# Design review: a nanobody against a Verrucomicrobiaceae acyl carrier protein

The target was an acyl carrier protein from Verrucomicrobiaceae. The site was a largely helical surface where methionines and leucines lay among polar and acidic side chains.

Target sequence: MAGFPRLRTDQPMPSASTPTPDRIRDLIDGQLIELSAGFGAEDDLFEAGLDSMAIMQLLLLIEENFGVEIPMGEVTRDNFHTTTAITRLVAEKQTA

Starting nanobody (VHH): QVKLEESGGGSVQAGGSLRLSCAASGHTFSNVIMGWFRQVPGKEREGVARISIRNGYTWYADSVRDRFTISQDNAKNTVYLQMNSLKLEDTAIYYCTLVYAIDNIIGNFEEVWGQGTQVTVSS

Folding the sequences together gives this model.
């Protein structure tokens, strides 16, 4: 359930706002570019066709799905080259 | 050089509606993000709504979700913000923004701001 609020408990449930490489992949695949069926969390997104135009659209999807705004100065190849890297960046902005 | 011109601001009673327009000129853009920020005196600017011109994806701040609608016209150079069920806290200066990629270098974006248009909601 997207958007379900995180409850304060001793054993936190995964929330709809928790970024994972699989969730980031799902935002990209088919909507922005086509990814191979076996595209993994450490595979290079730029080699798969991610470009500045797709990243601009991805920023909107990240804000909608994870509630964070990525500063334009942090849109770099290092931060966006894999779904793992994007996941780390999103998680950092959620706790900032 | 890109220019943004906002219009449609003004005064309205709470519960009323306004429609803001933002026209971009100086360049033709097929892959830009346009949107609106607002600023209440003494507070930081906050994002209101954004739209990807290429594919129509939108984002809204929680405070305006379900009351405001951002849209684009067929020309792709003008966006609108339909503001319904206006509240006193919607009173602010509303700024149009446009973001585009300068070239194919990742992270090389340009952000343009309009001069702002006043929206005043009264009881």
């Amino acid at each position: 359930m997207a958007g379900f609020p995180r409850l304060r408990t001793d054993q936190p449930m995964p929330s709809a706002s928790t970024p994972t490489p699989d969730r980031i992949r799902d935002l990209i695949d088919g909507q922005l570019i086509e990814l191979s069926a076996g595209f993994g969390a450490e595979d290079d997104l730029f080699e798969a066709g991610l470009d500045s135009m797709a990243i601009m659209q991805l920023l909107l999807l990240i804000e909608e799905n994870f509630g964070v705004e990525i500063p334009m100065g942090e849109v770099t190849r290092d931060n966006f080259h894999t779904t793992t890297a994007i996941t780390r960046l999103v998680a950092e902005k959620q706790t900032a | 050089q890109v220019k943004l011109e906002e219009s449609g601001g003004g005064s309205v009673q709470a519960g009323g509606s306004l429609r803001l327009s933002c026209a971009a000129s100086g360049h033709t853009f097929s892959n830009v993000i346009m949107g609106w920020f607002r600023q209440v005196p003494g507070k930081e600017r906050e994002g209101v709504a954004r739209i990807s011109i290429r594919n129509g994806y939108t984002w809204y701040a929680d405070s305006v979700r379900d009351r405001f609608t951002i849209s684009q016209d067929n020309a792709k150079n003008t966006v609108y913000l339909q503001m319904n069920s206006l509240k006193l806290e919607d009173t602010a200066i509303y700024y149009c923004t446009l973001v585009y990629a300068i070239d194919n270098i990742i992270g090389n974006f340009e952000e343009v701001w309009g001069q702002g248009t006043q929206v005043t909601v009264s009881s």

Every structure and outcome here was predicted by computation, with no experimental check. Residues are numbered sequentially along each chain, without an antibody numbering scheme.

At the start, CDR1 residues Asn31 and Ile33 covered target Met53, Met56 and Leu60. From CDR2, Asn55 and Tyr57 hydrogen-bonded to target Gln57 and Gln31, respectively, while Arg50 and framework Arg65 formed salt bridges with target glutamates. In CDR3, Ile106 rested against target Phe46 and its neighbours, and Phe109 against target Ser52, Met56, Met72 and Val75.

## The methionine patch and the CDR3 contacts

Trial 1 combined N31S, Y100F and G107D, and predicted binding was reduced relative to the start. Binder Asn31 had lain against target Met53, while the other two residues had made only glancing contacts. The variant could not be placed confidently, leaving the responsible change unknown.

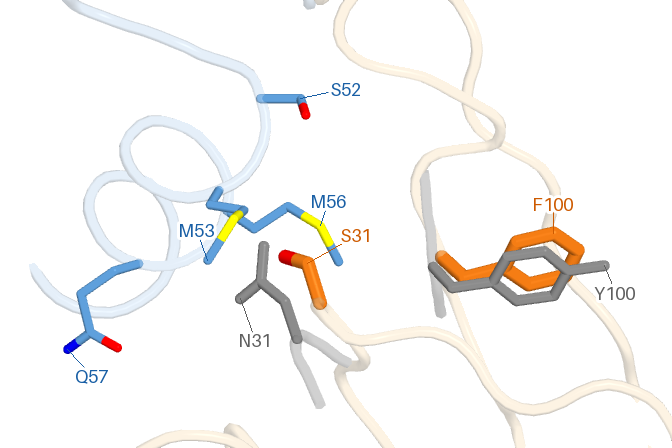
N31S and Y100F are shown near target Ser52, Met53 and Met56, with old side chains gray, new ones orange and target residues blue. Dashes in these pictures mark polar contacts in a single prediction; the text follows the consensus of the predictions, so the two can differ.

Trial 2, I51M with I106K, was inferior by the score and gave no reliable pose. Binder Ile51 had only grazed target Leu60, whereas Ile106 had nestled among target Phe46, Asp51, Ile55, Thr76 and Arg77. A charged lysine plausibly suited that partly nonpolar recess poorly.

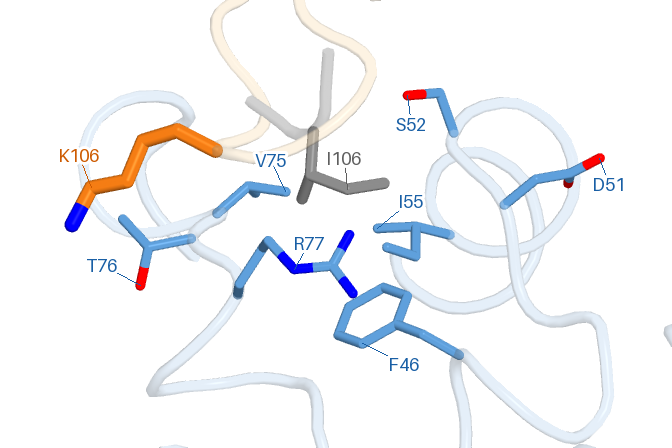
I106K is overlaid on the earlier pose beside target Phe46, Asp51 and Arg77.

In trial 3, N31M, R50G and G107L had a strongly negative predicted effect. Binder Arg50 had leaned on target Leu60 and paired with target Glu63 and Glu69, which glycine could not do. Leucine may also have crowded target Ser52 and Val75, but without a dependable pose both explanations remained tentative.

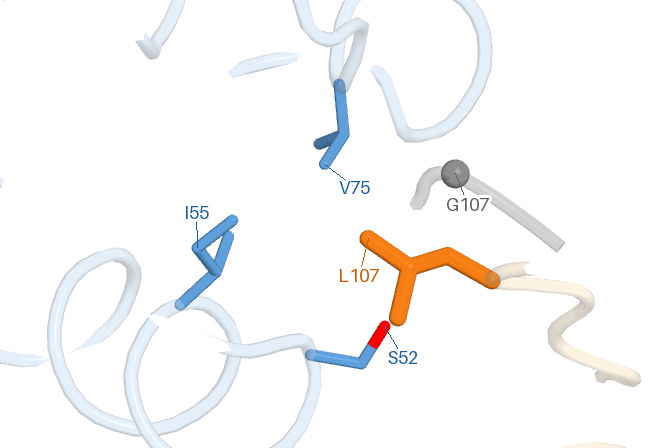
G107L is overlaid on the earlier pose near target Ser52, Ile55 and Val75.

Trial 4 paired N31Y with F109W and was expected to reduce affinity. Both changes enlarged side chains already touching the target, one at Met53 and the other around Met56 and Met72. The bulk may have been hard to accommodate, although no trustworthy pose emerged.

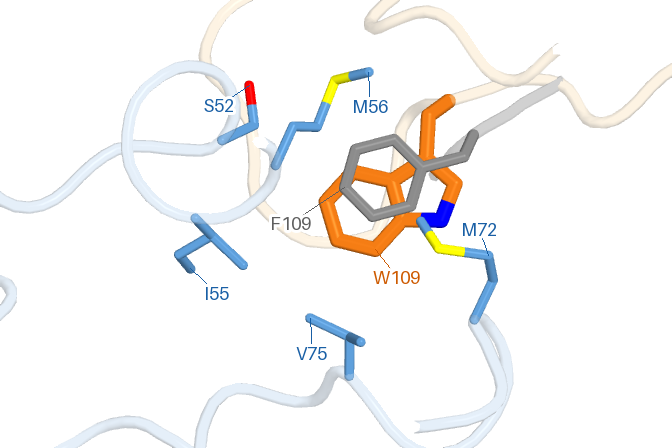
F109W is shown among target Ser52, Met56, Met72 and Val75.

## Around target Gln57 and Ser52

Trial 5 introduced T28P and R54M, and predicted binding was improved. Binder Arg54 had skimmed target Met53 and Gln57, and the flexible, uncharged methionine settled against Gln57. Binder position 28 made no lasting contact either way, though proline might have stiffened CDR1. Both changes were carried into the best design so far, their contributions unseparated.

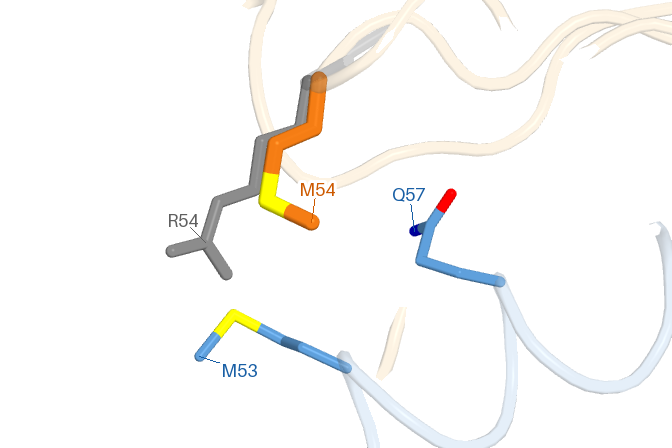
R54M is shown beside target Met53 and Gln57.

The predicted effect of trial 6, N55L with I105L, was negative. Light contacts became closer ones: binder Leu55 pressed against target Gln57, and the backbone of Leu105 hydrogen-bonded to target Ser52. These gains did not explain the decline.

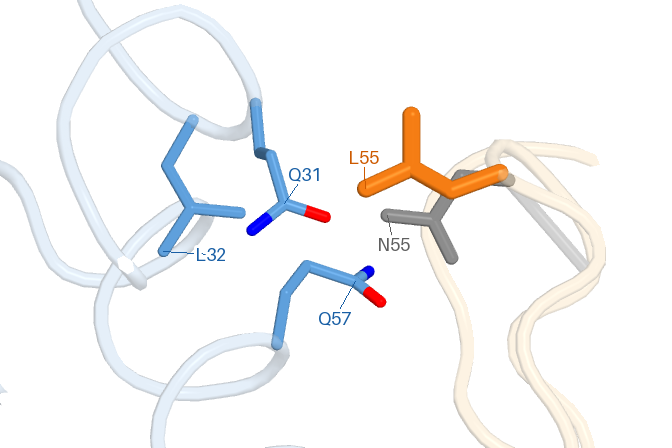
N55L is shown near target Gln31, Leu32 and Gln57.

N31I and A101L made trial 7 inferior by the score. Binder Leu101 reached target Ser52, and other contacts formed nearby, but Ile31 lost the asparagine's hold on target Met53. That loss may have outweighed the additions.

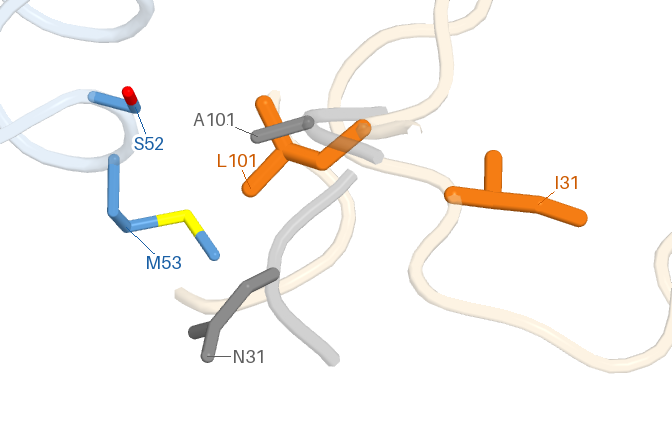
A101L and N31I are shown with target Ser52 and Met53.

## The nonpolar surface from target Phe46 to Leu60

With W59Y and F109L in trial 8, predicted binding was reduced. Binder Tyr59 traded the tryptophan's contact with target Glu63 for one with Leu60 and a hydrogen bond to Gln57. Binder Leu109 kept target Met56 and Met72 but lost Ser52 and Val75, suggesting that it covered less than the ring had. Binder Arg65 also approached target Arg8, a possible repulsion.

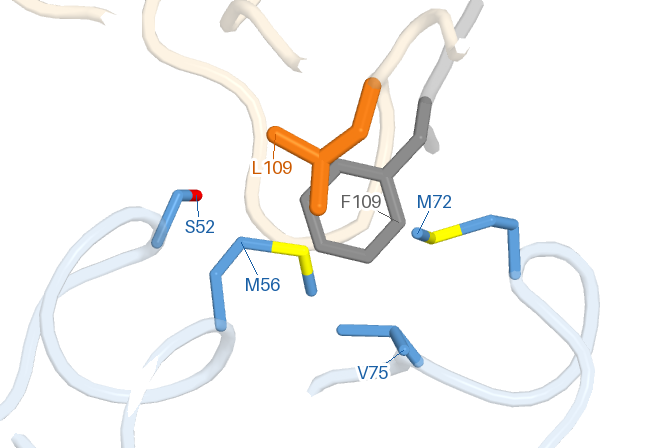
F109L is shown among target Ser52, Met56, Met72 and Val75.

Trial 9, I33M with I106E, was expected to reduce affinity. Binder Met33 retained target Leu60 but lost Met56. Binder Glu106 gave up the isoleucine's broad packing and merely brushed target Arg77, probably because a carboxylate was costly to bury near target Phe46 and Asp51.

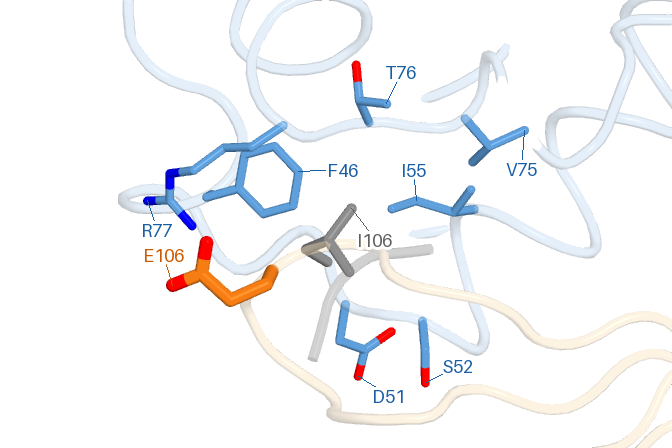
I106E is shown beside target Phe46, Asp51 and Arg77.

Trial 10 combined I33M, the reversion M54R and E111Q, and was far superior by the score. Binder Met33 now spanned target Met56, Gln57 and Leu60, adding Gln57 to what isoleucine had covered. Binder Tyr57 gained packing against target Gln57 and Leu60 and a hydrogen bond to Glu64. The new Arg54 and Gln111 touched the target only lightly, and the salt bridges of binder Arg50 and Arg65 disappeared.

A closer fit along the helix may have been worth more than those charge pairs, though no single change could be credited. This became the best design so far, carrying T28P, I33M and E111Q.

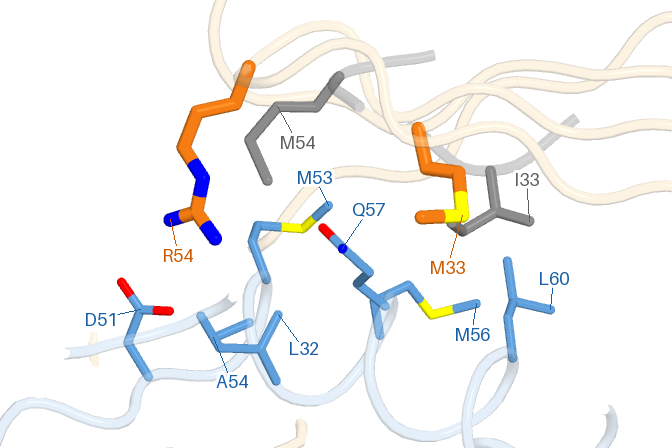
I33M and M54R are shown with target Leu32, Asp51, Met56, Gln57 and Leu60.

In trial 11, binder changes S52Y, I105L and F109L sharply reduced predicted binding. Binder Tyr52 lay across target Met56 and Gln57, the pose moved, and binder Met33 lost those same partners, suggesting competition for one surface. Binder Leu109 again covered less than phenylalanine had.

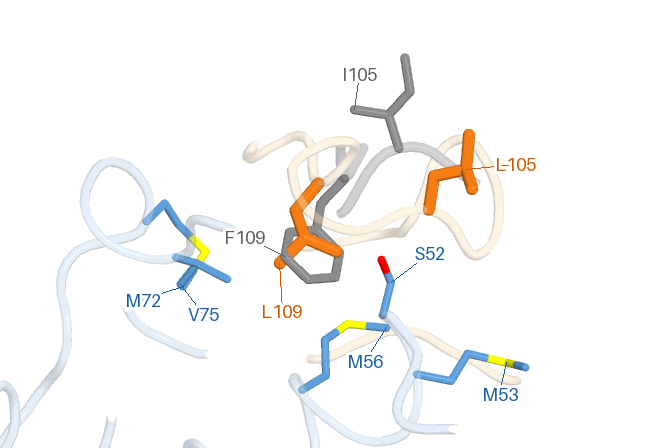
F109L and I105L are shown near target Ser52, Met56 and Met72.

## The CDR3 backbone and the CDR2 tyrosine

Trial 12, N31H with G107Q, had a strongly negative predicted effect. Binder His31 still met target Met53, but Gln107 exchanged the glycine's backbone hydrogen bond to target Ser52 for contact with Thr76. The nanobody shifted and its Met33 lost packing, so glycine may have allowed an especially close approach.

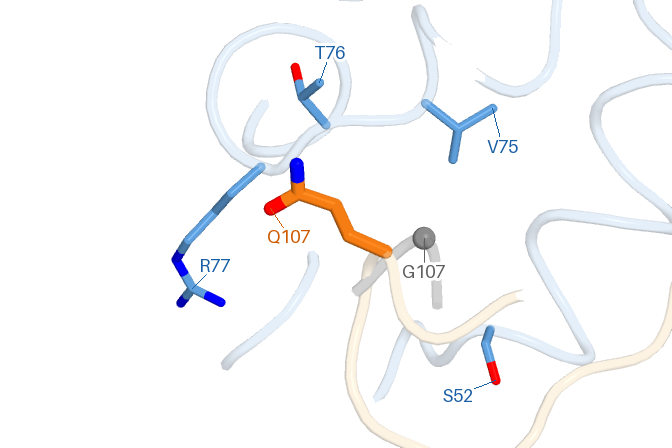
G107Q is shown beside target Ser52, Val75 and Thr76.

M33L, N55S and Y57F left trial 13 far inferior by the score. Binder Ser55 preserved the hydrogen bond to target Gln57, but the branched Leu33 no longer reached that residue. Binder Phe57, lacking a hydroxyl, lost the bond to target Glu64 and swapped target Gln57 and Leu60 for Gln31. Either position could have accounted for the drop.

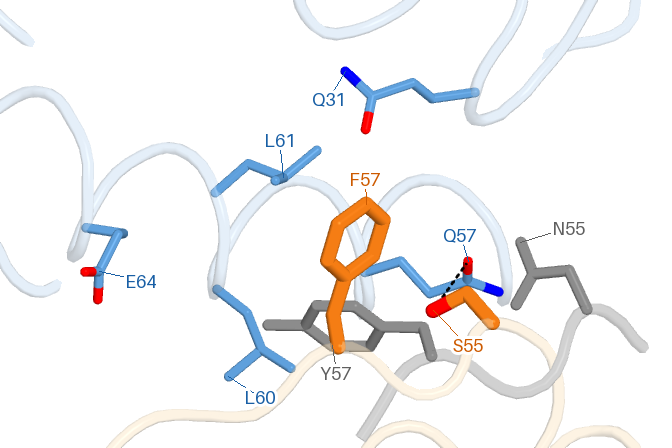
Y57F and N55S are shown with target Gln31, Gln57, Leu61 and Glu64.

Trial 14 paired Y57H with G107N and was expected to reduce affinity greatly. The replaced residues had hydrogen-bonded to target Glu64 and Ser52, respectively. Disturbing both ends of the site was a plausible cause, but the variant's placement was too uncertain to tell.

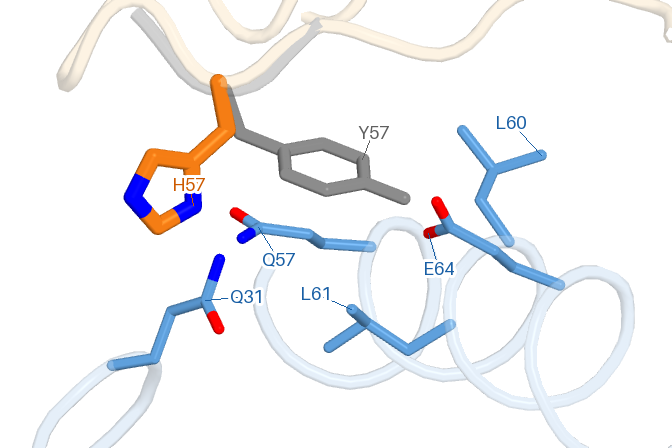
Y57H is overlaid on the earlier pose near target Gln57, Leu60 and Glu64.

## The loops over target Met53, Met56 and Met72

Predicted binding was greatly reduced by V99Y and Y100F in trial 15. Binder Tyr99 kept the valine's contact with target Met56, and position 100 stayed marginal. Elsewhere, binder Gly107 lost its hydrogen bond, and Tyr57 and Phe109 each lost some packing, as though the larger residue had unsettled the fit.

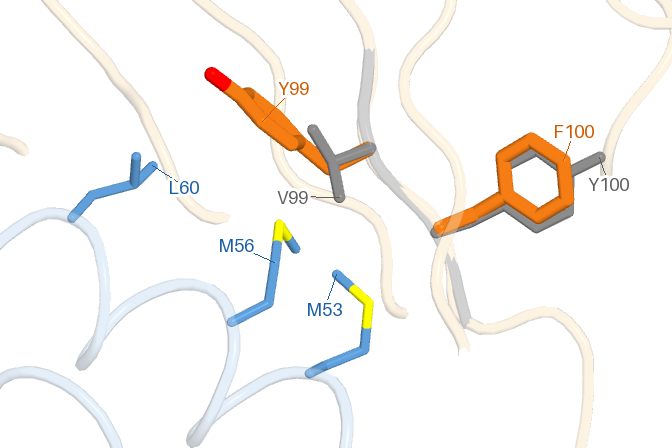
V99Y and Y100F are shown near target Met53 and Met56, with the old binder overlaid on the new pose.

Trial 16, Y100F with N104D, was expected to enhance affinity, and both changes joined the best design so far. Binder position 100 grazed target Met53 before and after, and position 104 had no stable contact, so the contacts did not explain the gain. The result did point to V99Y as the likelier problem in trial 15.

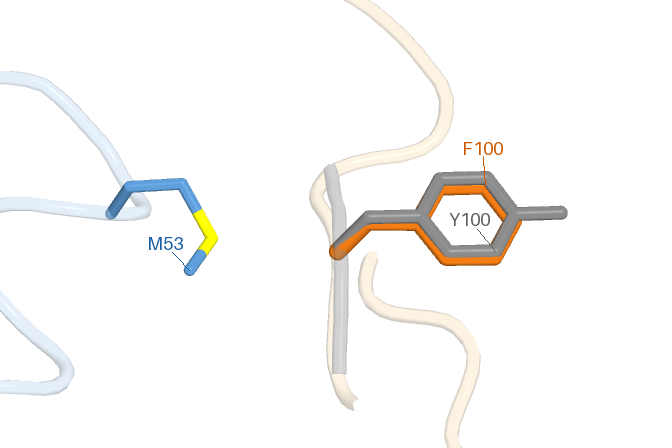
Y100F is shown beside target Met53, with the old binder overlaid on the new pose.

For trial 17, N31Y with Q111I, the predicted effect was strongly negative. Binder Asn31 had rested on target Met53, and Gln111 had by then settled against target Met72. As with N31Y in trial 4, no convincing pose formed, but neither trial isolated the tyrosine.

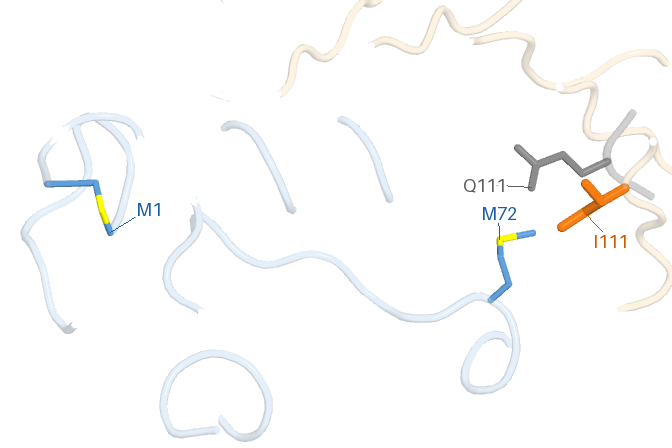
Q111I is shown with target Met1 and Met72.

Trial 18 made binder changes S52I, I106L and F109Y and was inferior by the score. Binder Tyr109 gained a hydrogen bond to the backbone of target Ser52, while Leu106 lost target Asp51 and Thr76. In a shifted pose, binder Ile52 took over target Met56 and Gln57 from binder Met33, echoing the apparent competition in trial 11.

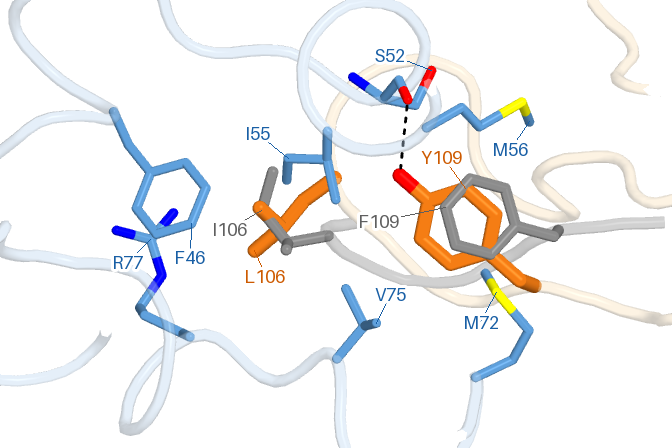
F109Y and I106L are shown among target Phe46, Ser52, Met56 and Arg77.

In trial 19, M33V and N108G markedly reduced predicted binding. The short Val33 only skimmed the target helix that methionine had covered, and binder Gly108 lost a faint contact with target Ser52. The hydrogen bonds of binder Tyr57 and Gly107 also vanished, and returning salt bridges apparently did not compensate.

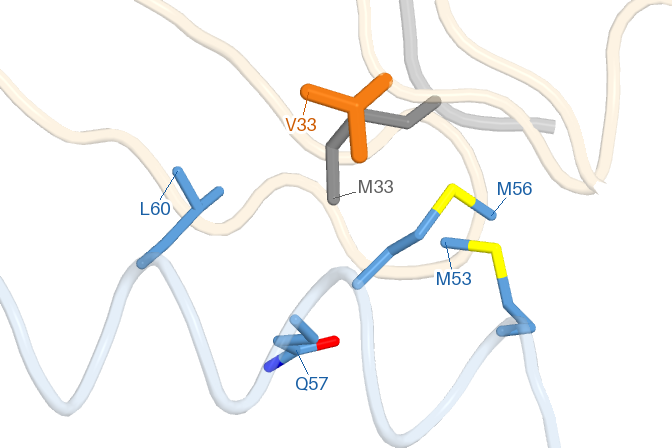
M33V is shown near target Met53, Met56, Gln57 and Leu60.

## The whole interface

The best design overall came from trial 16 and carried T28P, I33M, Y100F, N104D and E111Q. It was far superior to the start by the score, and its interface was predicted with confidence.

Final nanobody: QVKLEESGGGSVQAGGSLRLSCAASGHPFSNVMMGWFRQVPGKEREGVARISIRNGYTWYADSVRDRFTISQDNAKNTVYLQMNSLKLEDTAIYYCTLVFAIDDIIGNFEQVWGQGTQVTVSS

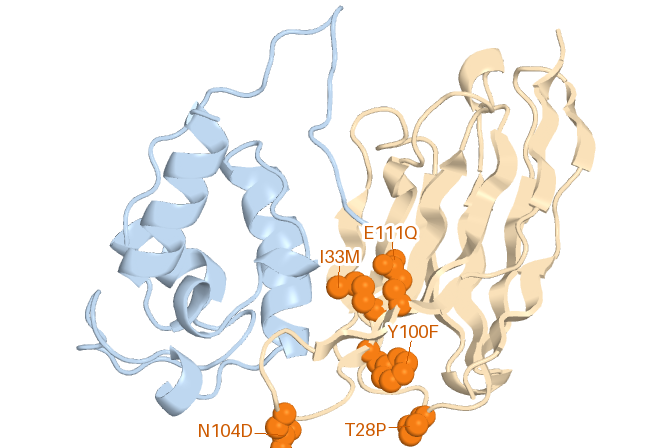
The final complex is shown with the target pale blue, the binder pale orange and side chains that differ from the start as orange spheres.

Because changes always came in groups, the preferences of individual positions remained inferences. The predictions favored nonpolar packing from three binder residues: a long, flexible Met33 across target Met56, Gln57 and Leu60, a branched Ile106 beside target Phe46, and an aromatic Phe109 among the target's methionines and Val75. Around these, they favored binder Tyr57 with its hydroxyl at target Glu64, Gly107 with its backbone at target Ser52, Asn31 against target Met53, and a small polar residue at position 55 facing target Gln57.

They disfavored designs with charge at binder position 106, added bulk at 52, 99 or 107, or shorter side chains at 33 or 109. Salt bridges to the target's glutamates, and extra contacts in general, did not improve predicted binding when they came at the expense of this central fit.